The target was the dehydratase (DH) domain of drtA, a low-reducing polyketide synthase from Aspergillus calidoustus, and the binder was a helical miniprotein of 65 residues. Nothing here was made or assayed in a lab, so every structure and every effect on binding is a prediction.

Target sequence: HELLGRKILGTPWSAPSWKSIIRLDDMPWLKDHRMAGDPVFPAAGYLAMAIEAVYQARQSVNPIPDVAGVTDLQFVLRDVNFRRALALDSGKDTTVVLAFTEVSDDYTSWTGFRVLSIQEGTSVTHCDGRISVRQVAARAADKETLAPLAYSESAEHWYRALDHRGCTYGPDFQRLLEIECRAGQQETRSTLSRNPPSTGFPQHPYAMHPSTLDICFQSVFPALYSGLRSEIKSLLLPSHLEELTVGPSGGLPAEGETAVSVARAGHSGAGAKEKRRNHYTDASVWSTSTGQLLLEFKGLRFSELNMGDGV

Starting binder: GEEKLIERILKNENFQKLIPYLIMLYENGEYDLSKEQIAQIELYLYQMLYDVGIDVDEFKRRTGL

The site on the target combined strand residues (Y151 to E153, and C181), helical residues (H157, A161, H164 and R229 to E231) and loops (A150, A183, G184, S226 to L228, and K233). The binder's third helix made most of the contacts, with its second and fourth helices on the flanks. Each mutant carried a single replacement and was compared with the baseline, meaning the best design up to that point.

## Mutant 1: Y50F

The binder's Y50, in the third helix, rested against the target's A161, R229 and S230. Phenylalanine kept its ring and removed its hydroxyl. The predicted verdict on Y50F was detrimental, and the starting design remained the baseline.

The mutant could not be placed reliably on the target. The hydroxyl may have suited the polar surroundings of R229 and S230, but it had no identified hydrogen bond, so the contacts did not fully explain the loss.

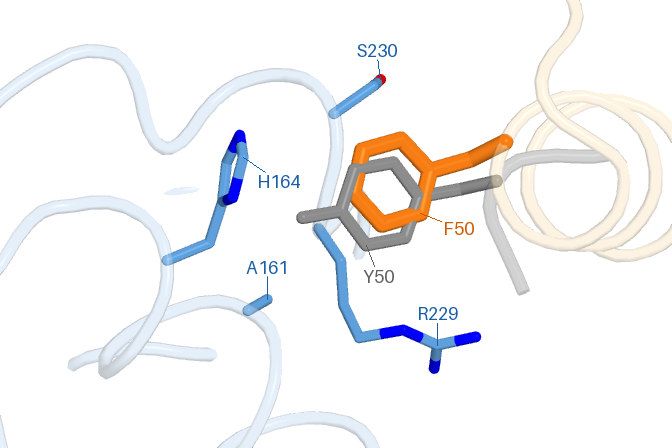
Y50F near the target's A161, H164, R229 and S230, with the old side chain in gray, the new one in orange and target residues in blue. These views use one predicted model apiece and draw its polar contacts as dashes; a bond that most other predictions lack is treated as absent in the text.

## Mutant 2: Y50R

The same tyrosine, lying against A161, R229 and S230, became a flexible, positively charged arginine. Y50R came out as probably a worse binder and was dropped.

Again, no dependable binding arrangement emerged. Arginine gave up the aromatic ring and would have brought a positive charge close to the target's R229, and either could have hurt.

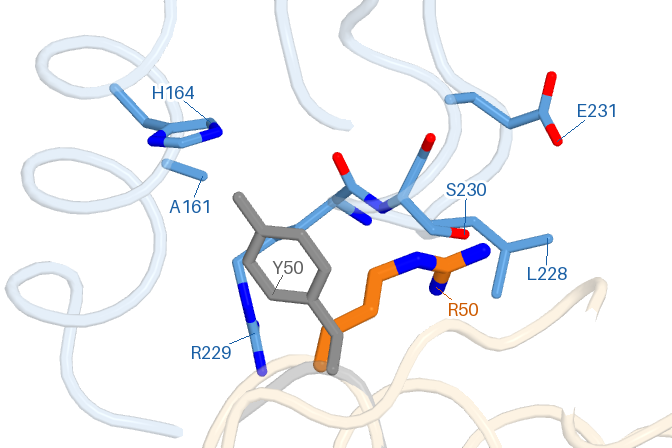
Y50R laid onto the baseline's pose, with the target's A161, H164 and L228 to E231.

## Mutant 3: Q47E

The binder's Q47, a turn earlier in the helix, hydrogen-bonded to the target's E153 and to the backbone of G227 and R229, and also leaned on R229. The sequence containing Q47E was predicted to bind more loosely, so glutamine stayed.

The complex was too uncertain to yield contacts. Glutamate has nearly the shape of glutamine, but it cannot ordinarily donate hydrogen bonds, and its negative charge would probably have been repelled by E153.

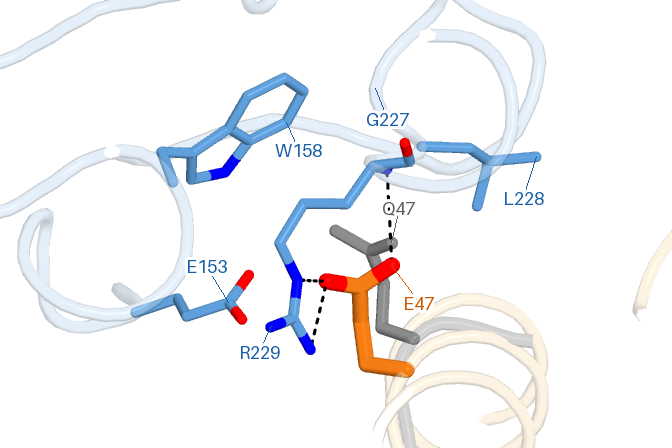
Q47E with the target's E153, W158, G227, L228 and R229.

## Mutant 4: L43Q

The binder's L43, also in the third helix, nestled against the target's C181, A183, G227 and L228. Exchanging it for glutamine was computed to be detrimental, and the baseline did not change.

The model found no convincing way to seat this mutant. That patch of the target was largely nonpolar, and an amide buried there would probably have shed water without gaining good partners in return.

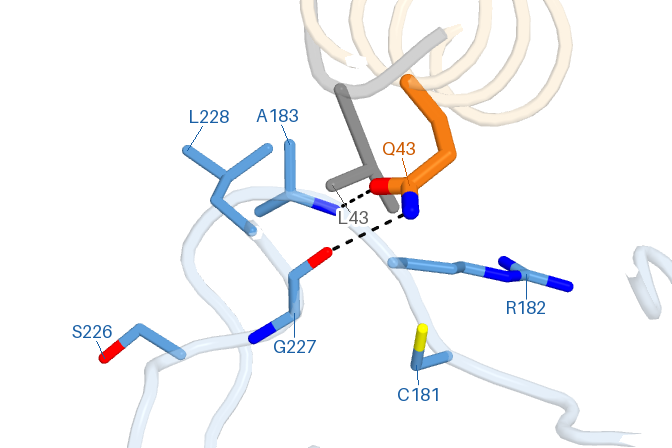
L43Q with the target's C181 to A183 and S226 to L228.

## Mutant 5: Q40M

The binder's Q40, early in the third helix, hydrogen-bonded to the backbone of the target's C181 and A183 and lay against A183. The prediction marked Q40M as probably a far better binder, and it became the new baseline.

Methionine gave up those hydrogen bonds and settled against A150, Y151 and A183. Other contacts shifted too. The binder's N14 switched its hydrogen bond from E153 to Y151, A39 met A183, and L43 gained Y151 while losing G227. The binder's E13 also lost its hydrogen bond to H157. A nonpolar residue at position 40 may have let the interface resettle around the target's Y151.

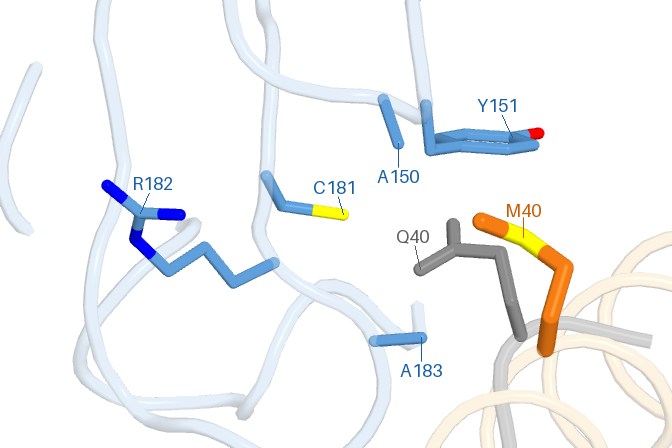
Q40M with the target's A150, Y151 and C181 to A183.

## Mutant 6: K11E

The binder's K11 sat in the first helix and had no lasting contact with the target. With glutamate in its place, the sequence was predicted to bind about as tightly as before, and the replacement was not kept.

Glutamate did not engage the target either. The charge reversal was presumably too far from the interface to matter.

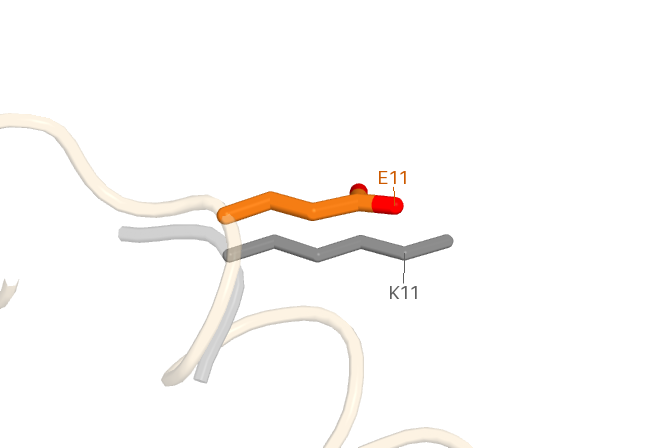
K11E, with no target residue close enough to be drawn.

## Mutant 7: M40A

The baseline's M40 touched the target's A150, Y151 and A183, and alanine cut it back to a methyl group. M40A was judged inconsequential for predicted binding, and methionine stayed.

Alanine only grazed A183, so methionine's longer reach was apparently dispensable. This suggested that the earlier gain owed more to removing glutamine's polar amide than to the contacts methionine added.

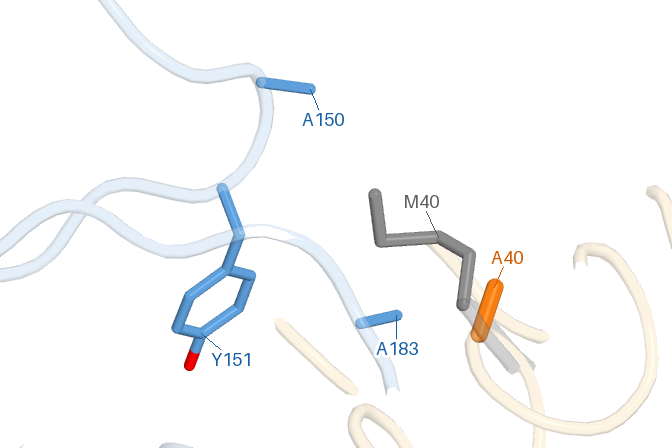
M40A with the target's A150, Y151 and A183.

## Mutant 8: M40D

Next, aspartate took the place of that methionine beside A150, Y151 and A183. M40D was modelled as probably a far worse binder and was discarded.

No trustworthy pose was found. Short length alone was an unlikely cause, since alanine had been tolerated. More plausibly, a carboxylate was costly to bury among nonpolar side chains and backbone carbonyls.

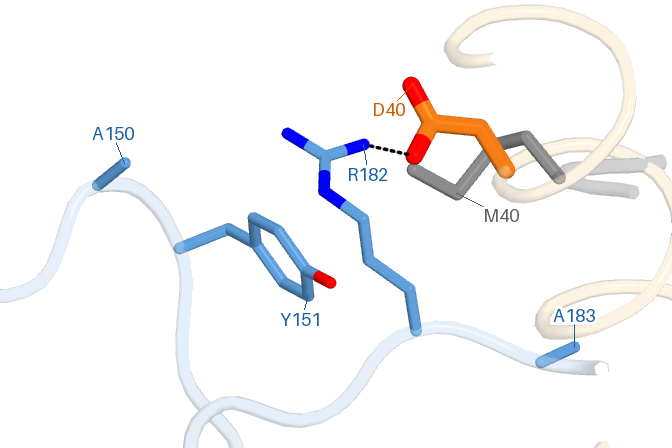
M40D with the target's A150, Y151, R182 and A183.

## Mutant 9: L43Y

In this baseline, the binder's L43 fitted against the target's Y151, A183 and L228. The sequence containing L43Y was expected to bind far more loosely, so leucine was retained.

Tyrosine formed a hydrogen bond to E153 and touched C181, A183 and G227, but it lost leucine's contacts with Y151 and L228. The large, rigid ring probably fitted this space poorly, and a new hydrogen bond did not make up for it. Like the glutamine result, this pointed to a preference for a medium-sized, nonpolar side chain.

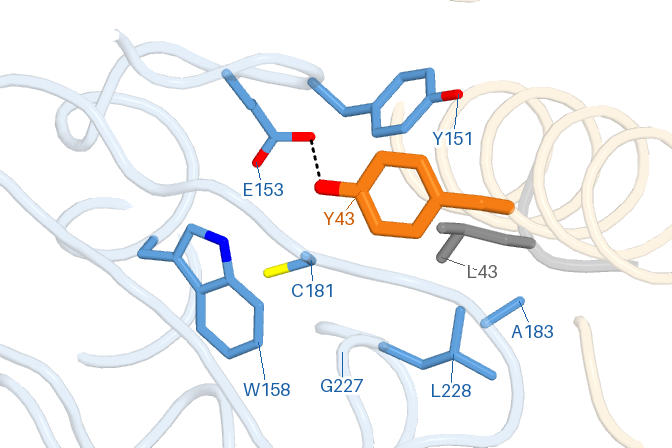
L43Y with the target's Y151, E153, W158, C181, A183, G227 and L228.

## Mutant 10: Y44P

The binder's Y44, within the third helix, lay against the target's Y151. For Y44P, the computed verdict was strongly detrimental, and the baseline stood.

Proline made no sustained contact with the target. Nearby, L43 lost A183 and gained G227, while Q47 came to rest on R229. Proline lacks the backbone NH that a helix uses for hydrogen bonding, so it may have strained the main binding helix. This mutant could not separate that effect from the loss of the tyrosine ring.

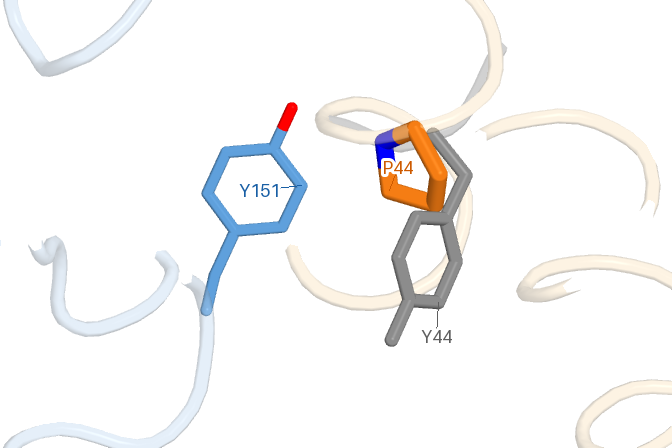
Y44P with the target's Y151.

## Mutant 11: Q47E

Glutamate was tried at position 47 again, now with M40 present. Here the binder's Q47 still hydrogen-bonded to E153 and the backbone of G227 and R229, and it leaned on L228. Q47E was predicted to make a far worse binder and was rejected.

The mutant's position on the target was once more unresolved. Losses in both backgrounds supported the idea that a negative charge was unwelcome beside E153.

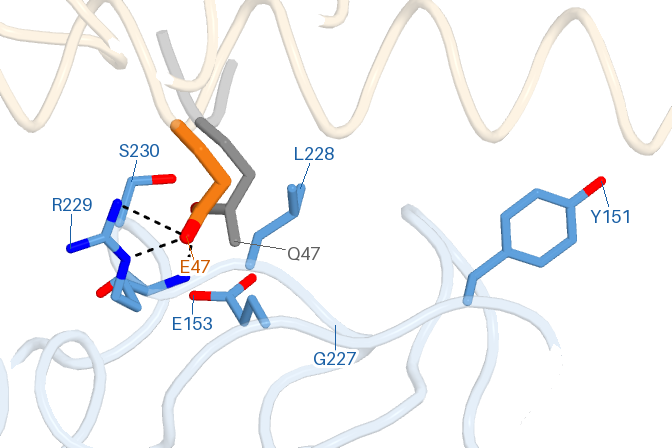
Q47E in the M40 background, with the target's Y151, E153 and G227 to S230.

## Mutant 12: Q47S

Serine offered a much shorter, neutral substitute for the glutamine that bridged the target's E153 and the backbone of G227 and R229. The sequence containing Q47S bound with roughly unchanged tightness in the prediction, and it was not adopted.

Serine merely brushed Y151, G227, L228 and R229, while the binder's L43 regained G227. Glutamine's hydrogen bonds were apparently worth little overall, perhaps because fitting its long side chain carried an offsetting cost. That made charge the likelier problem with glutamate.

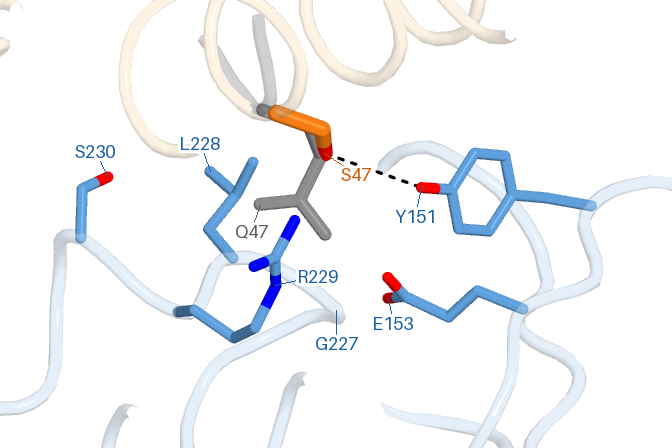
Q47S with the target's Y151, E153 and G227 to S230.

## Mutant 13: Q47N

Asparagine preserved the amide that Q47 presented to E153, G227 and R229, on a side chain one carbon shorter. The predicted verdict on Q47N was beneficial, and it joined M40 in a new baseline.

N47 kept the hydrogen bonds to the backbone of G227 and R229, bonded to Y151 instead of E153, and rested on R229. The binder's L43 also regained G227, but that had happened with serine and brought no net gain. Asparagine probably combined a compact fit with enough reach to make the hydrogen bonds that serine missed.

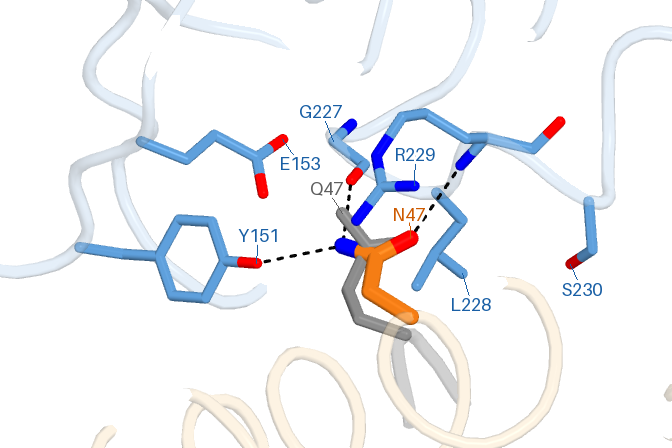
Q47N with the target's Y151, E153 and G227 to S230.

## Mutant 14: L43I

The binder's L43 now touched the target's Y151, A183, G227 and L228. Its isomer isoleucine branches closer to the backbone. L43I was modelled as probably a neutral change, and leucine stayed.

Isoleucine lost A183 but held on to Y151, G227 and L228. Unlike glutamine or tyrosine, it matched leucine in both size and nonpolar character, which likely explained the tolerance.

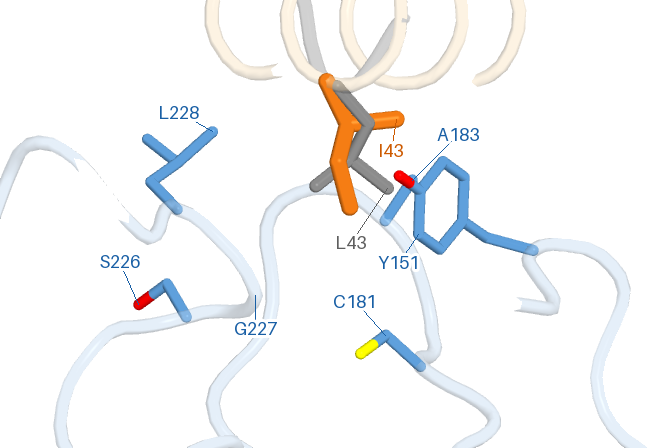
L43I with the target's Y151, C181, A183 and S226 to L228.

## Mutant 15: D51E

The binder's D51, late in the third helix, formed a salt bridge with the target's R229. Glutamate kept the charge and added a carbon. The sequence containing D51E was predicted to bind far more loosely and was set aside.

The model could not settle on a bound arrangement. With the charge unchanged, geometry was the likely cause. A longer side chain may have overshot R229 or carried its carboxylate too near the target's E153.

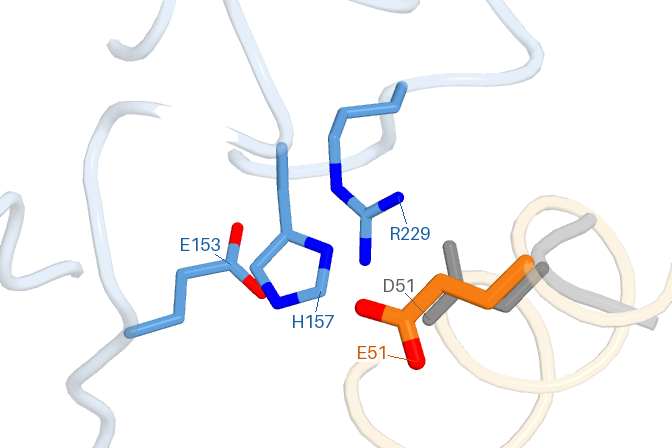
D51E laid onto the baseline's pose, with the target's E153, H157 and R229.

## Mutant 16: D57E

The binder's D57, in the fourth helix, formed a salt bridge with the target's K233 and sat near the like-charged E231. Lengthening it to glutamate was computed to be inconsequential, and aspartate remained.

E57 kept both the salt bridge and the proximity to E231. A flexible lysine on a loop could probably accommodate the extra length more easily than the surroundings of position 51 could.

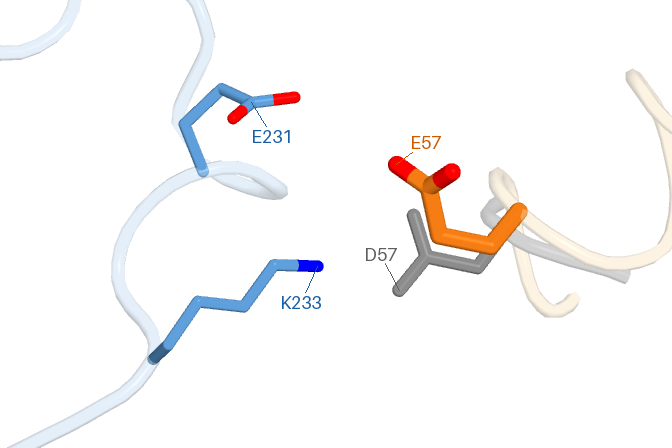
D57E with the target's E231 and K233.

## Mutant 17: M40I

The binder's M40, still against the target's A150, Y151 and A183, was exchanged for the shorter, branched isoleucine. The prediction labelled M40I as probably neutral, and methionine was kept.

Isoleucine touched only A183, and the binder's K17 gained a hydrogen bond to the backbone of S152. As with alanine, nonpolar character seemed to matter more here than reaching A150 and Y151.

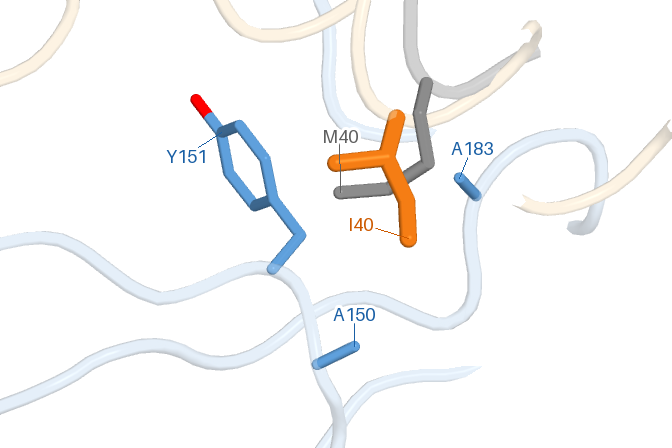
M40I with the target's A150, Y151 and A183.

## What the target wanted

The best design overall was mutant 13, which carried Q40M and Q47N. It was predicted to bind far better than the starting design, and its interface was modelled with confidence.

Final binder: GEEKLIERILKNENFQKLIPYLIMLYENGEYDLSKEQIAMIELYLYNMLYDVGIDVDEFKRRTGL

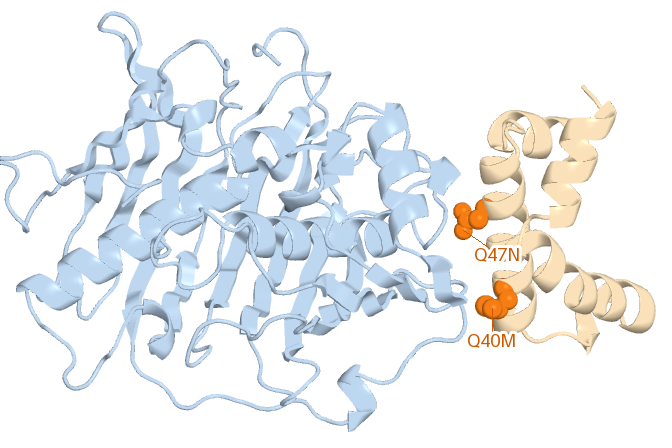
The whole final complex, with the target in pale blue, the binder in pale orange and the side chains changed by Q40M and Q47N as orange spheres.

The binder's third helix carried the interface, and the predictions favored nonpolar side chains at its early end. Position 40, beside the target's A183, did similarly well with methionine, alanine or isoleucine. Position 43 needed a medium-sized aliphatic residue, leucine or isoleucine, against Y151, G227 and L228.

Farther along, the predictions favored specific polar groups. Asparagine did best at 47, linking the target's Y151 to the backbone of G227 and R229. Tyrosine was preferred at 50, against A161, R229 and S230, and aspartate at 51, paired with R229. In the fourth helix, either acidic residue served at 57 opposite K233. The binder's N14, A39, Y46, V56 and K60 also made contacts but were never varied.

The predictions argued against glutamine or aspartate at 40, glutamine or tyrosine at 43, proline at 44 and a negative charge at 47. Even the conservative replacements Y50F and D51E were disfavored, so the stretch facing the target's R229 appeared to need a close match in both chemistry and length.